Interviewer: The target is mycothiol-dependent maleylpyruvate isomerase metal-binding domain-containing protein.

Target sequence: MSQMGSLVTAATAETRRAVEPALDRDWDVAAGELDWSCRATAAHIADDLFSYASQVVAHPAAGYLPIEAVIEPGASPEALLQSVVMCGELLRLAVAAGSPDVRAWHPYGVSDPDGFAAMGIVEVLVHTYDITRGLALDWAPPAALCAPVLARLFPDAPAGDPSAALLWCTGRIALPDRPRLQQWRWDSSVAPS

Starting minibinder: MDEEQEEVVREFARELGLFKEYQVLRAFRRYRRLYGESPSAEEFIRAFLKAKDEDDIYQFLFG

Folding the sequences together gives this model.
Amino acid sequence: MSQMGSLVTAATAETRRAVEPALDRDWDVAAGELDWSCRATAAHIADDLFSYASQVVAHPAAGYLPIEAVIEPGASPEALLQSVVMCGELLRLAVAAGSPDVRAWHPYGVSDPDGFAAMGIVEVLVHTYDITRGLALDWAPPAALCAPVLARLFPDAPAGDPSAALLWCTGRIALPDRPRLQQWRWDSSVAPS
Amino acid sequence: MDEEQEEVVREFARELGLFKEYQVLRAFRRYRRLYGESPSAEEFIRAFLKAKDEDDIYQFLFG
């Protein structure tokens, strides 16, 4: 089983654990500084995970396939989180079944199964940060999950605490010697051997 | 009504010619799901053009 694929499971489990104290709160509040609600942001995580799984399985020449994971508008926060966990498991299974030679389209570089797993983990962790800010929870992405995705996707990541580095690389915080990014992107491409 | 809004987006995508029509429509549907006030095609097109001007179009469409 791919180590990066296994970390997808750990990431979605961490999301569920992190927001568990706030399941009865108002999820229609903004997710941190996003213009999106916590509810919409959670649904977005699920659709990203589904889309990445679909890329690994089908590896279309360009773009995403004409299919989306859409969560019913009335879904409870519990059902949203179950959907996130389920879509994460779809990605893990797709990555586990995929040859490391699979290459699939992504706009920031044609990537491999581990790259899609890493991108899925970033979407999970960073939007969990947004949701926990909106729900007034004290949480930061675990360093052990941040370090592998920084290594795979962010060649210019700052040194130091991986949690802070990931939040900086994705425009969520400033660091003492680095202003907050206004725009950011990852490099999903596979490094030459 | 949603069909009318989507046709506006389809025409925009055809005129622009940079991306497949269905990719732009996928982004519009996602945009409406993310924002709770059911933004119009006009609001989406303005956001799209802003992202294009700021060299952020891939994040906007696919991110």

Designer: All structures and binding effects here are computed predictions, not laboratory measurements.

Interviewer: What does the binder mutation p.Arg29Ile do?

Designer: Arg29, in helix 2, only grazes the target's Glu68. The mutant is predicted to bind more weakly. It has no reliably modelled placement, so contacts cannot explain the loss.

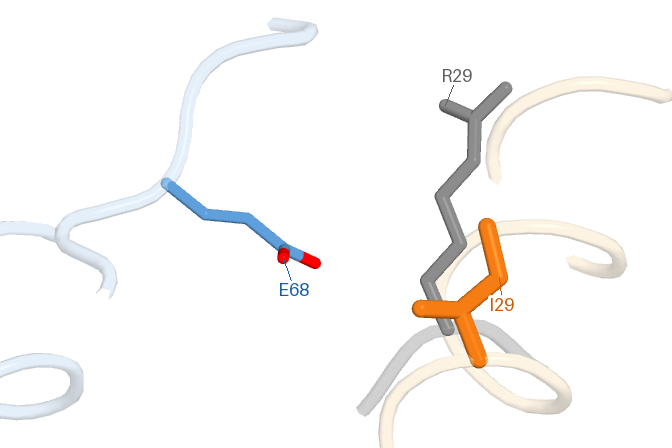
p.Arg29Ile near target Glu68, with the old side chain gray, the new one orange and target residues blue. The close-ups each come from a single predicted structure, whose polar contacts are dashed; only those that persist from model to model count as bonds in the text.

Interviewer: And p.Leu34Ile, in the same helix?

Designer: Leu34 rests against the target's Trp36, Ala40 and His44. Predicted affinity falls. The mutant's position is uncertain, but isoleucine branches closer to the backbone and may fit this patch less well.

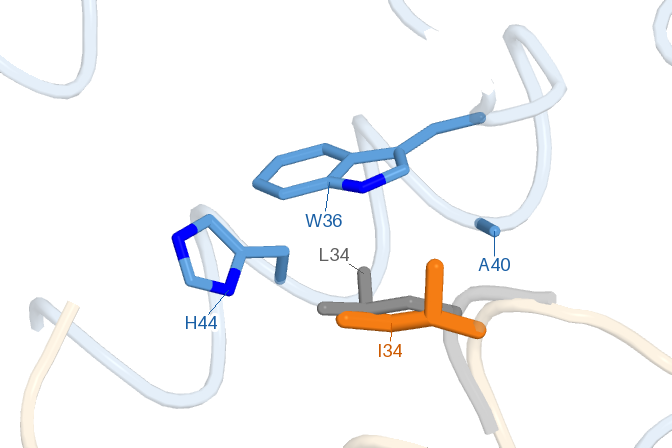
p.Leu34Ile with target Trp36, Ala40 and His44.

Interviewer: What about p.Tyr35Leu/p.Asp55Glu?

Designer: Loop residue Tyr35 lies against the target's Asp35 and Trp36, hydrogen bonding to the latter. In helix 4, Asp55's backbone bonds to target Arg185. The pair is predicted to be neutral and is not kept. Leu35 retains only target Asp35, and Glu55 skims target Gln183. A new hydrogen bond from binder Asp56 to target Tyr108 may offset the losses.

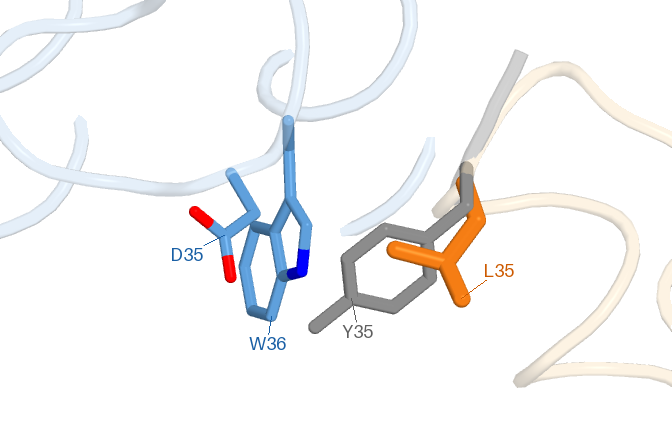
p.Tyr35Leu with target Asp35 and Trp36.

Interviewer: How does p.Arg29Val/p.Gln59Asp fare?

Designer: Arg29 brushes target Glu68, while the backbone of Gln59, in helix 4, hydrogen bonds to target Tyr108. This is computed to be strongly unfavorable. No dependable binding arrangement emerges, and neither mutation can be singled out.

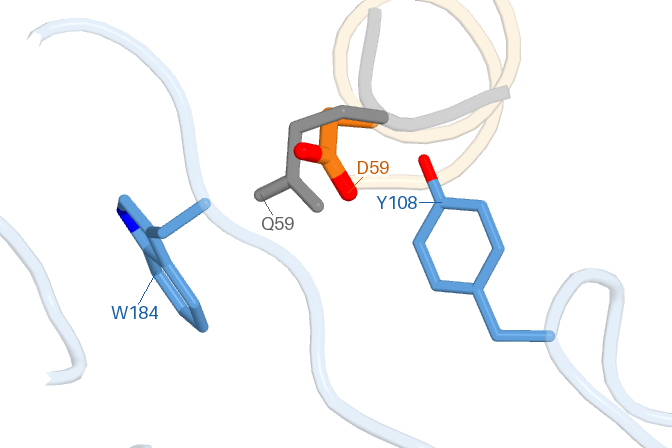
p.Gln59Asp with target Tyr108 and Trp184.

Interviewer: What happens with p.Asp56Glu/p.Gly63Ile?

Designer: Asp56, in helix 4, hardly reaches target Gln183, and the binder's terminal Gly63 bonds through its backbone to target His44. Predicted affinity rises sharply, making this the working design. Glu56 remains peripheral, while Ile63 meets target Trp36. Elsewhere, binder Arg29 forms a salt bridge with target Glu68, and binder Arg30 with target Asp47 and Asp48, although Asp55 loses its backbone bond. Added nonpolar contact and charge pairing plausibly help, but the mutations' shares are unresolved.

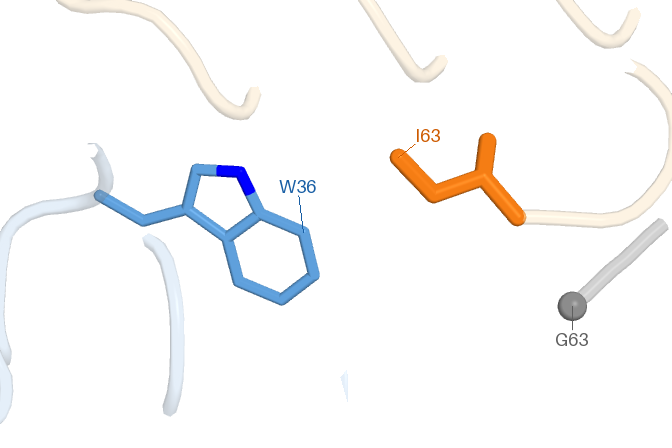
p.Gly63Ile with target Trp36.

Interviewer: From there, what does p.Arg30Leu/p.Ile63Asn do?

Designer: Arg30, in helix 2, pairs with target Asp47 and Asp48, and Ile63 leans on target Trp36. The mutant is predicted to bind much more weakly. Leu30 contacts target His44, and Asn63 hydrogen bonds to target Tyr108, probably poor compensation for the lost salt bridges and hydrophobic packing.

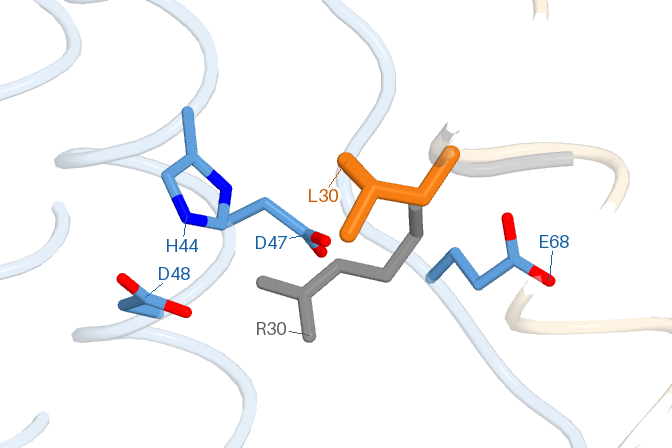
p.Arg30Leu with target His44, Asp47, Asp48 and Glu68.

Interviewer: And p.Gln23Leu?

Designer: Gln23, in helix 2, sits against the target's Gly63. The mutation is predicted to be deleterious. Leucine keeps that contact, while binder Tyr22 shifts its packing from target Leu65 to Tyr64. These contacts offer no clear explanation.

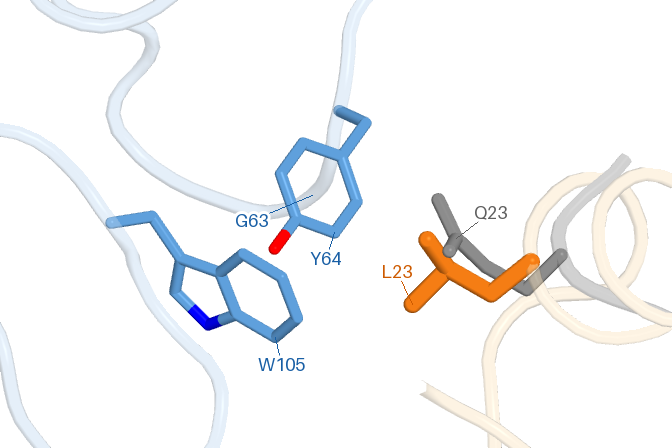
p.Gln23Leu with target Gly63, Tyr64 and Trp105.

Interviewer: What about the combination p.Gln23Leu/p.Tyr35Arg?

Designer: Gln23 touches target Gly63, and Tyr35 covers target Asp35 and Trp36. Predicted affinity falls steeply. Arg35 gains a salt bridge to target Asp35 but gives up Trp36, and binder Tyr22 shifts again, also leaving target Pro66. Since p.Gln23Leu alone costs less, replacing the tyrosine probably adds to the damage.

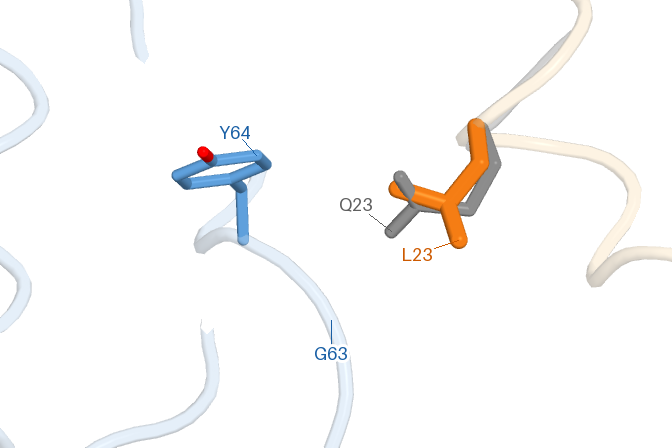
p.Gln23Leu with target Gly63 and Tyr64.

Interviewer: How does p.Tyr22Arg/p.Gln59His turn out?

Designer: Tyr22, in helix 2, lies along target Leu65 and Pro66, and Gln59 hydrogen bonds with target Tyr108 and Trp184. The pair is computed to be highly unfavorable. Arg22 keeps target Pro66 and bonds to the backbone of Tyr64 instead of Leu65. His59 keeps the Tyr108 bond and rests on target Trp184. Reduced packing at position 22 may matter, as may the loss of binder Arg29's salt bridge.

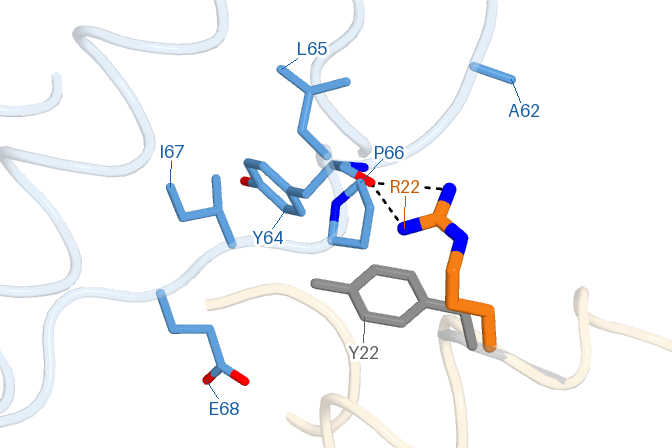
p.Tyr22Arg with target Tyr64, Leu65, Pro66 and Glu68.

Interviewer: And p.Ala51Gln/p.Tyr58Ile?

Designer: Ala51, in a loop, has no lasting target contact, while Tyr58, in helix 4, presses on target Pro107 and Tyr108. This mutant is predicted to bind more tightly and becomes the working design. Gln51 makes no steady contact either, and Ile58 keeps the same partners. Binder Ile63 moves from target Trp36 to Tyr108, and Gln59 loses its hydrogen bonds. A smaller residue at 58 may let this region settle better, though position 51 could contribute.

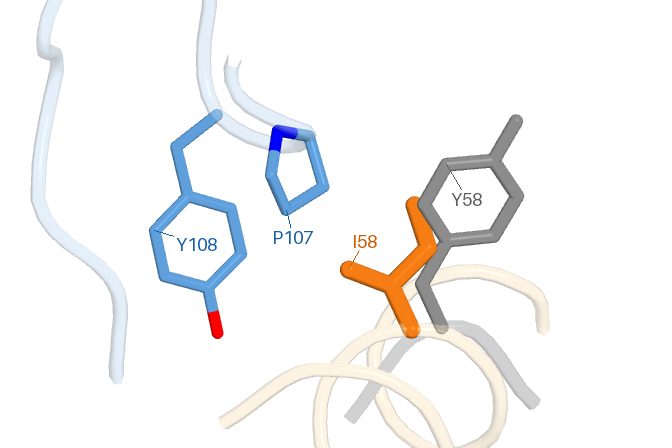
p.Tyr58Ile with target Pro107 and Tyr108.

Interviewer: What comes of p.Arg29Gln/p.Tyr35Arg?

Designer: Arg29 pairs with target Glu68, and Tyr35 engages target Asp35 and Trp36. The change is predicted to be strongly deleterious. Both replacements merely brush those partners, so losing charge pairing and aromatic packing together is the likely cause.

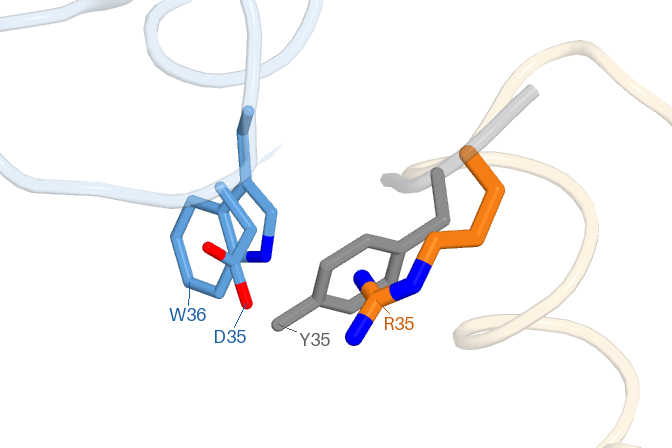
p.Tyr35Arg with target Asp35 and Trp36.

Interviewer: What about p.Arg26Glu/p.Phe62Tyr?

Designer: Arg26, in helix 2, hydrogen bonds to target Ser51 and lies against Tyr64 and Glu68. Phe62, in helix 4, nestles among target Tyr64, Trp105 and Pro107. Predicted affinity falls a long way, and the complex cannot be modelled with confidence. Glutamate might repel target Glu68, and the added hydroxyl might suit the nonpolar patch poorly.

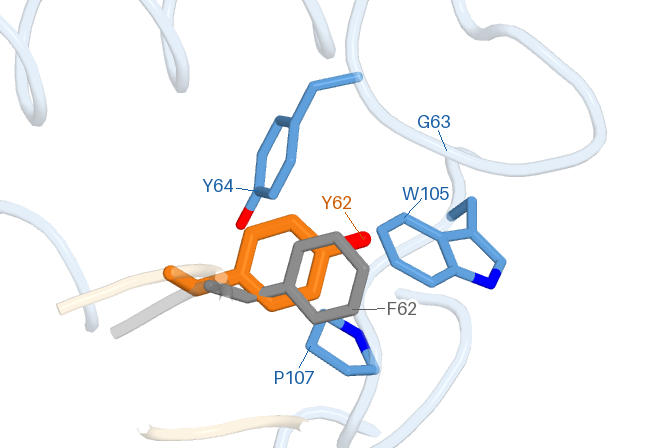
p.Phe62Tyr with target Gly63, Tyr64, Trp105 and Pro107.

Interviewer: And p.Arg26Phe/p.Asp53Asn?

Designer: Arg26 has those same partners, and loop residue Asp53 grazes target Gln183. The result is computed to be unfavorable. Phe26 lies on target Pro66, Ile67 and Glu68 without the Ser51 bond, while Asn53 stays marginal. Binder Gln23 also loses its contacts, suggesting that the ring unsettles its neighbors, although its effect is not isolated.

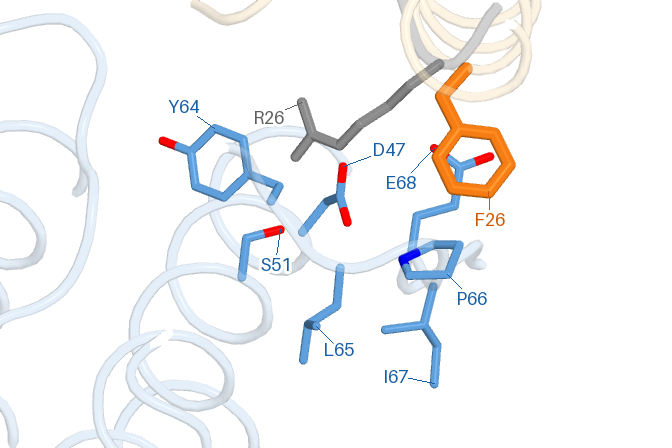
p.Arg26Phe with target Ser51, Tyr64, Pro66, Ile67 and Glu68.

Interviewer: What does p.Arg26Lys do?

Designer: It replaces the arginine spanning target Ser51, Tyr64 and Glu68. The mutant is predicted to bind more weakly. Lysine still touches target Glu68 but bonds to the backbone of Leu65 and Ile67, and binder Tyr22 and Gln23 lose contacts. Positive charge alone seems insufficient; arginine's reach and flat hydrogen-bonding end probably matter.

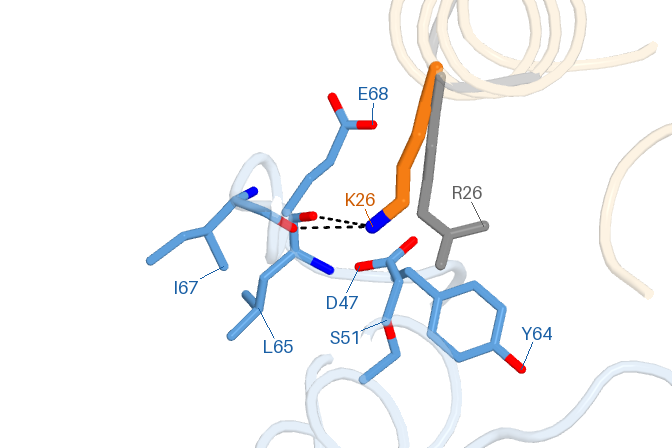
p.Arg26Lys with target Ser51, Tyr64, Leu65, Ile67 and Glu68.

Interviewer: How about p.Gln23Asp/p.Ile63Thr?

Designer: Gln23 touches target Gly63 and bonds to the backbone of Tyr64. Ile63 rests on target Tyr108, its own backbone bonding to target His44. Predicted affinity falls. Asp23 keeps only the hydrogen bond, and Thr63 scarcely reaches either partner. These smaller, more polar side chains probably sacrifice packing that new hydrogen bonds elsewhere do not replace.

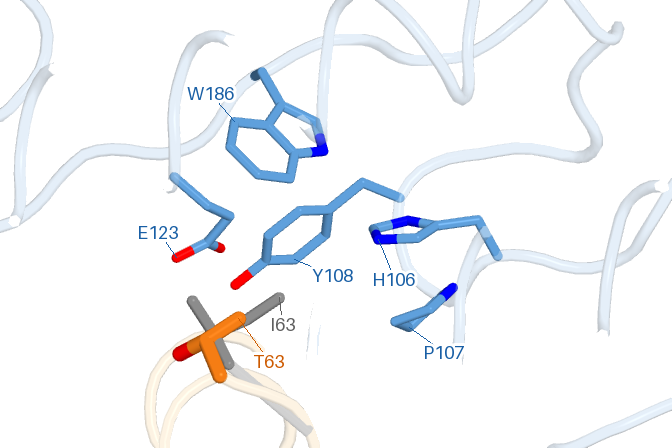
p.Ile63Thr with target Pro107, Tyr108 and Trp186.

Interviewer: And p.Asp55Gly/p.Glu56Asp?

Designer: Asp55 now forms a salt bridge with target Arg185, while Glu56 skims target Gln183. Together the mutations are computed to be very unfavorable. Gly55 has no stable contact, and Asp56 makes only glancing ones. The lost bridge could be responsible, as could a looser helix 4, since both replacements favor helices less.

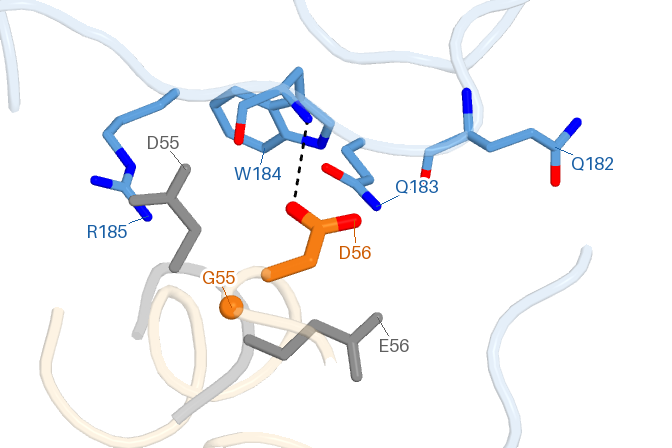
p.Asp55Gly/p.Glu56Asp with target Gln182, Gln183, Trp184 and Arg185.

Interviewer: What does p.Gln59His do alone?

Designer: In the working design, Gln59 only brushes target Tyr108, Gln183 and Trp184. The mutation is predicted to be beneficial and is kept. His59 settles against target Trp184, and the backbones of His59 and Asp55 bond to target Tyr108. The ring probably offers tryptophan a better packing surface. This points to p.Tyr22Arg as the liability in the earlier pairing, though the surrounding sequence differs.

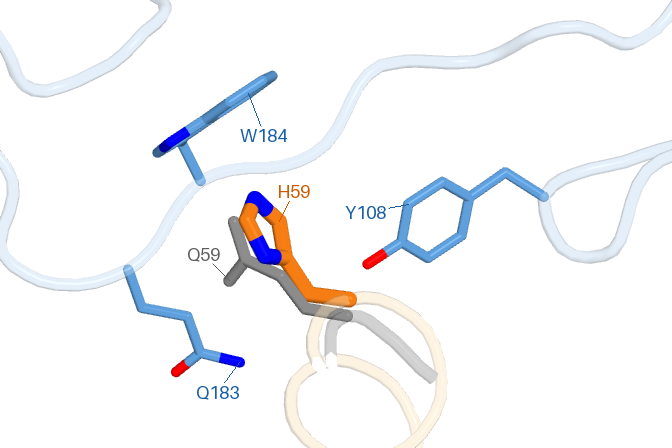
p.Gln59His with target Tyr108, Gln183 and Trp184.

Interviewer: Which design is best overall?

Designer: The one carrying p.Ala51Gln/p.Asp56Glu/p.Tyr58Ile/p.Gln59His/p.Gly63Ile. It is predicted to bind much more tightly than the start, with a confidently modelled interface.

Final sequence: MDEEQEEVVREFARELGLFKEYQVLRAFRRYRRLYGESPSAEEFIRAFLKQKDEDEIIHFLFI

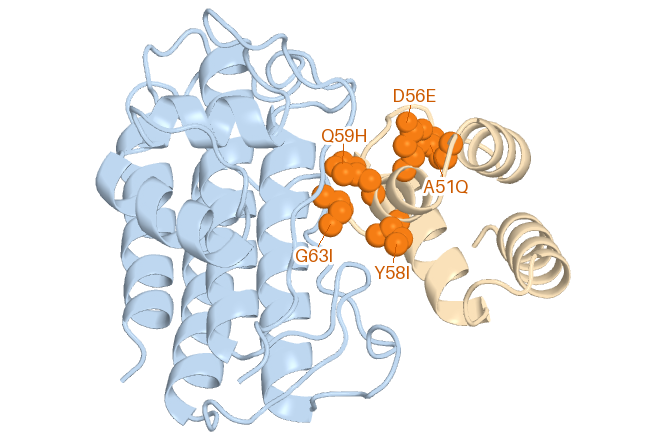
The final complex, with the target pale blue, the binder pale orange and side chains that differ from the start as orange spheres.

Interviewer: What does this target want from a binder?

Designer: The predictions favor arginines along helix 2: Arg26 reaching target Ser51, and Arg29, Arg30 and the untested Arg33 facing the target's acidic Asp47, Asp48 and Glu68. On either side, they favor Tyr22 and Gln23 along the target loop around Tyr64, and Leu34 and Tyr35 against target Trp36.

Toward the binder's end, they favor an acidic residue at 55 near target Arg185, and rings or nonpolar side chains, namely Ile58, His59, Phe62 and Ile63, against the target's Trp105, Pro107, Tyr108, Trp184 and Trp186. Several of these preferences rest on paired mutations.

They argue against removing the helix 2 arginines, even for lysine at 26, and against leucine at 23, isoleucine at 34, arginine at 22 or 35, glycine at 55 and small polar residues at 63.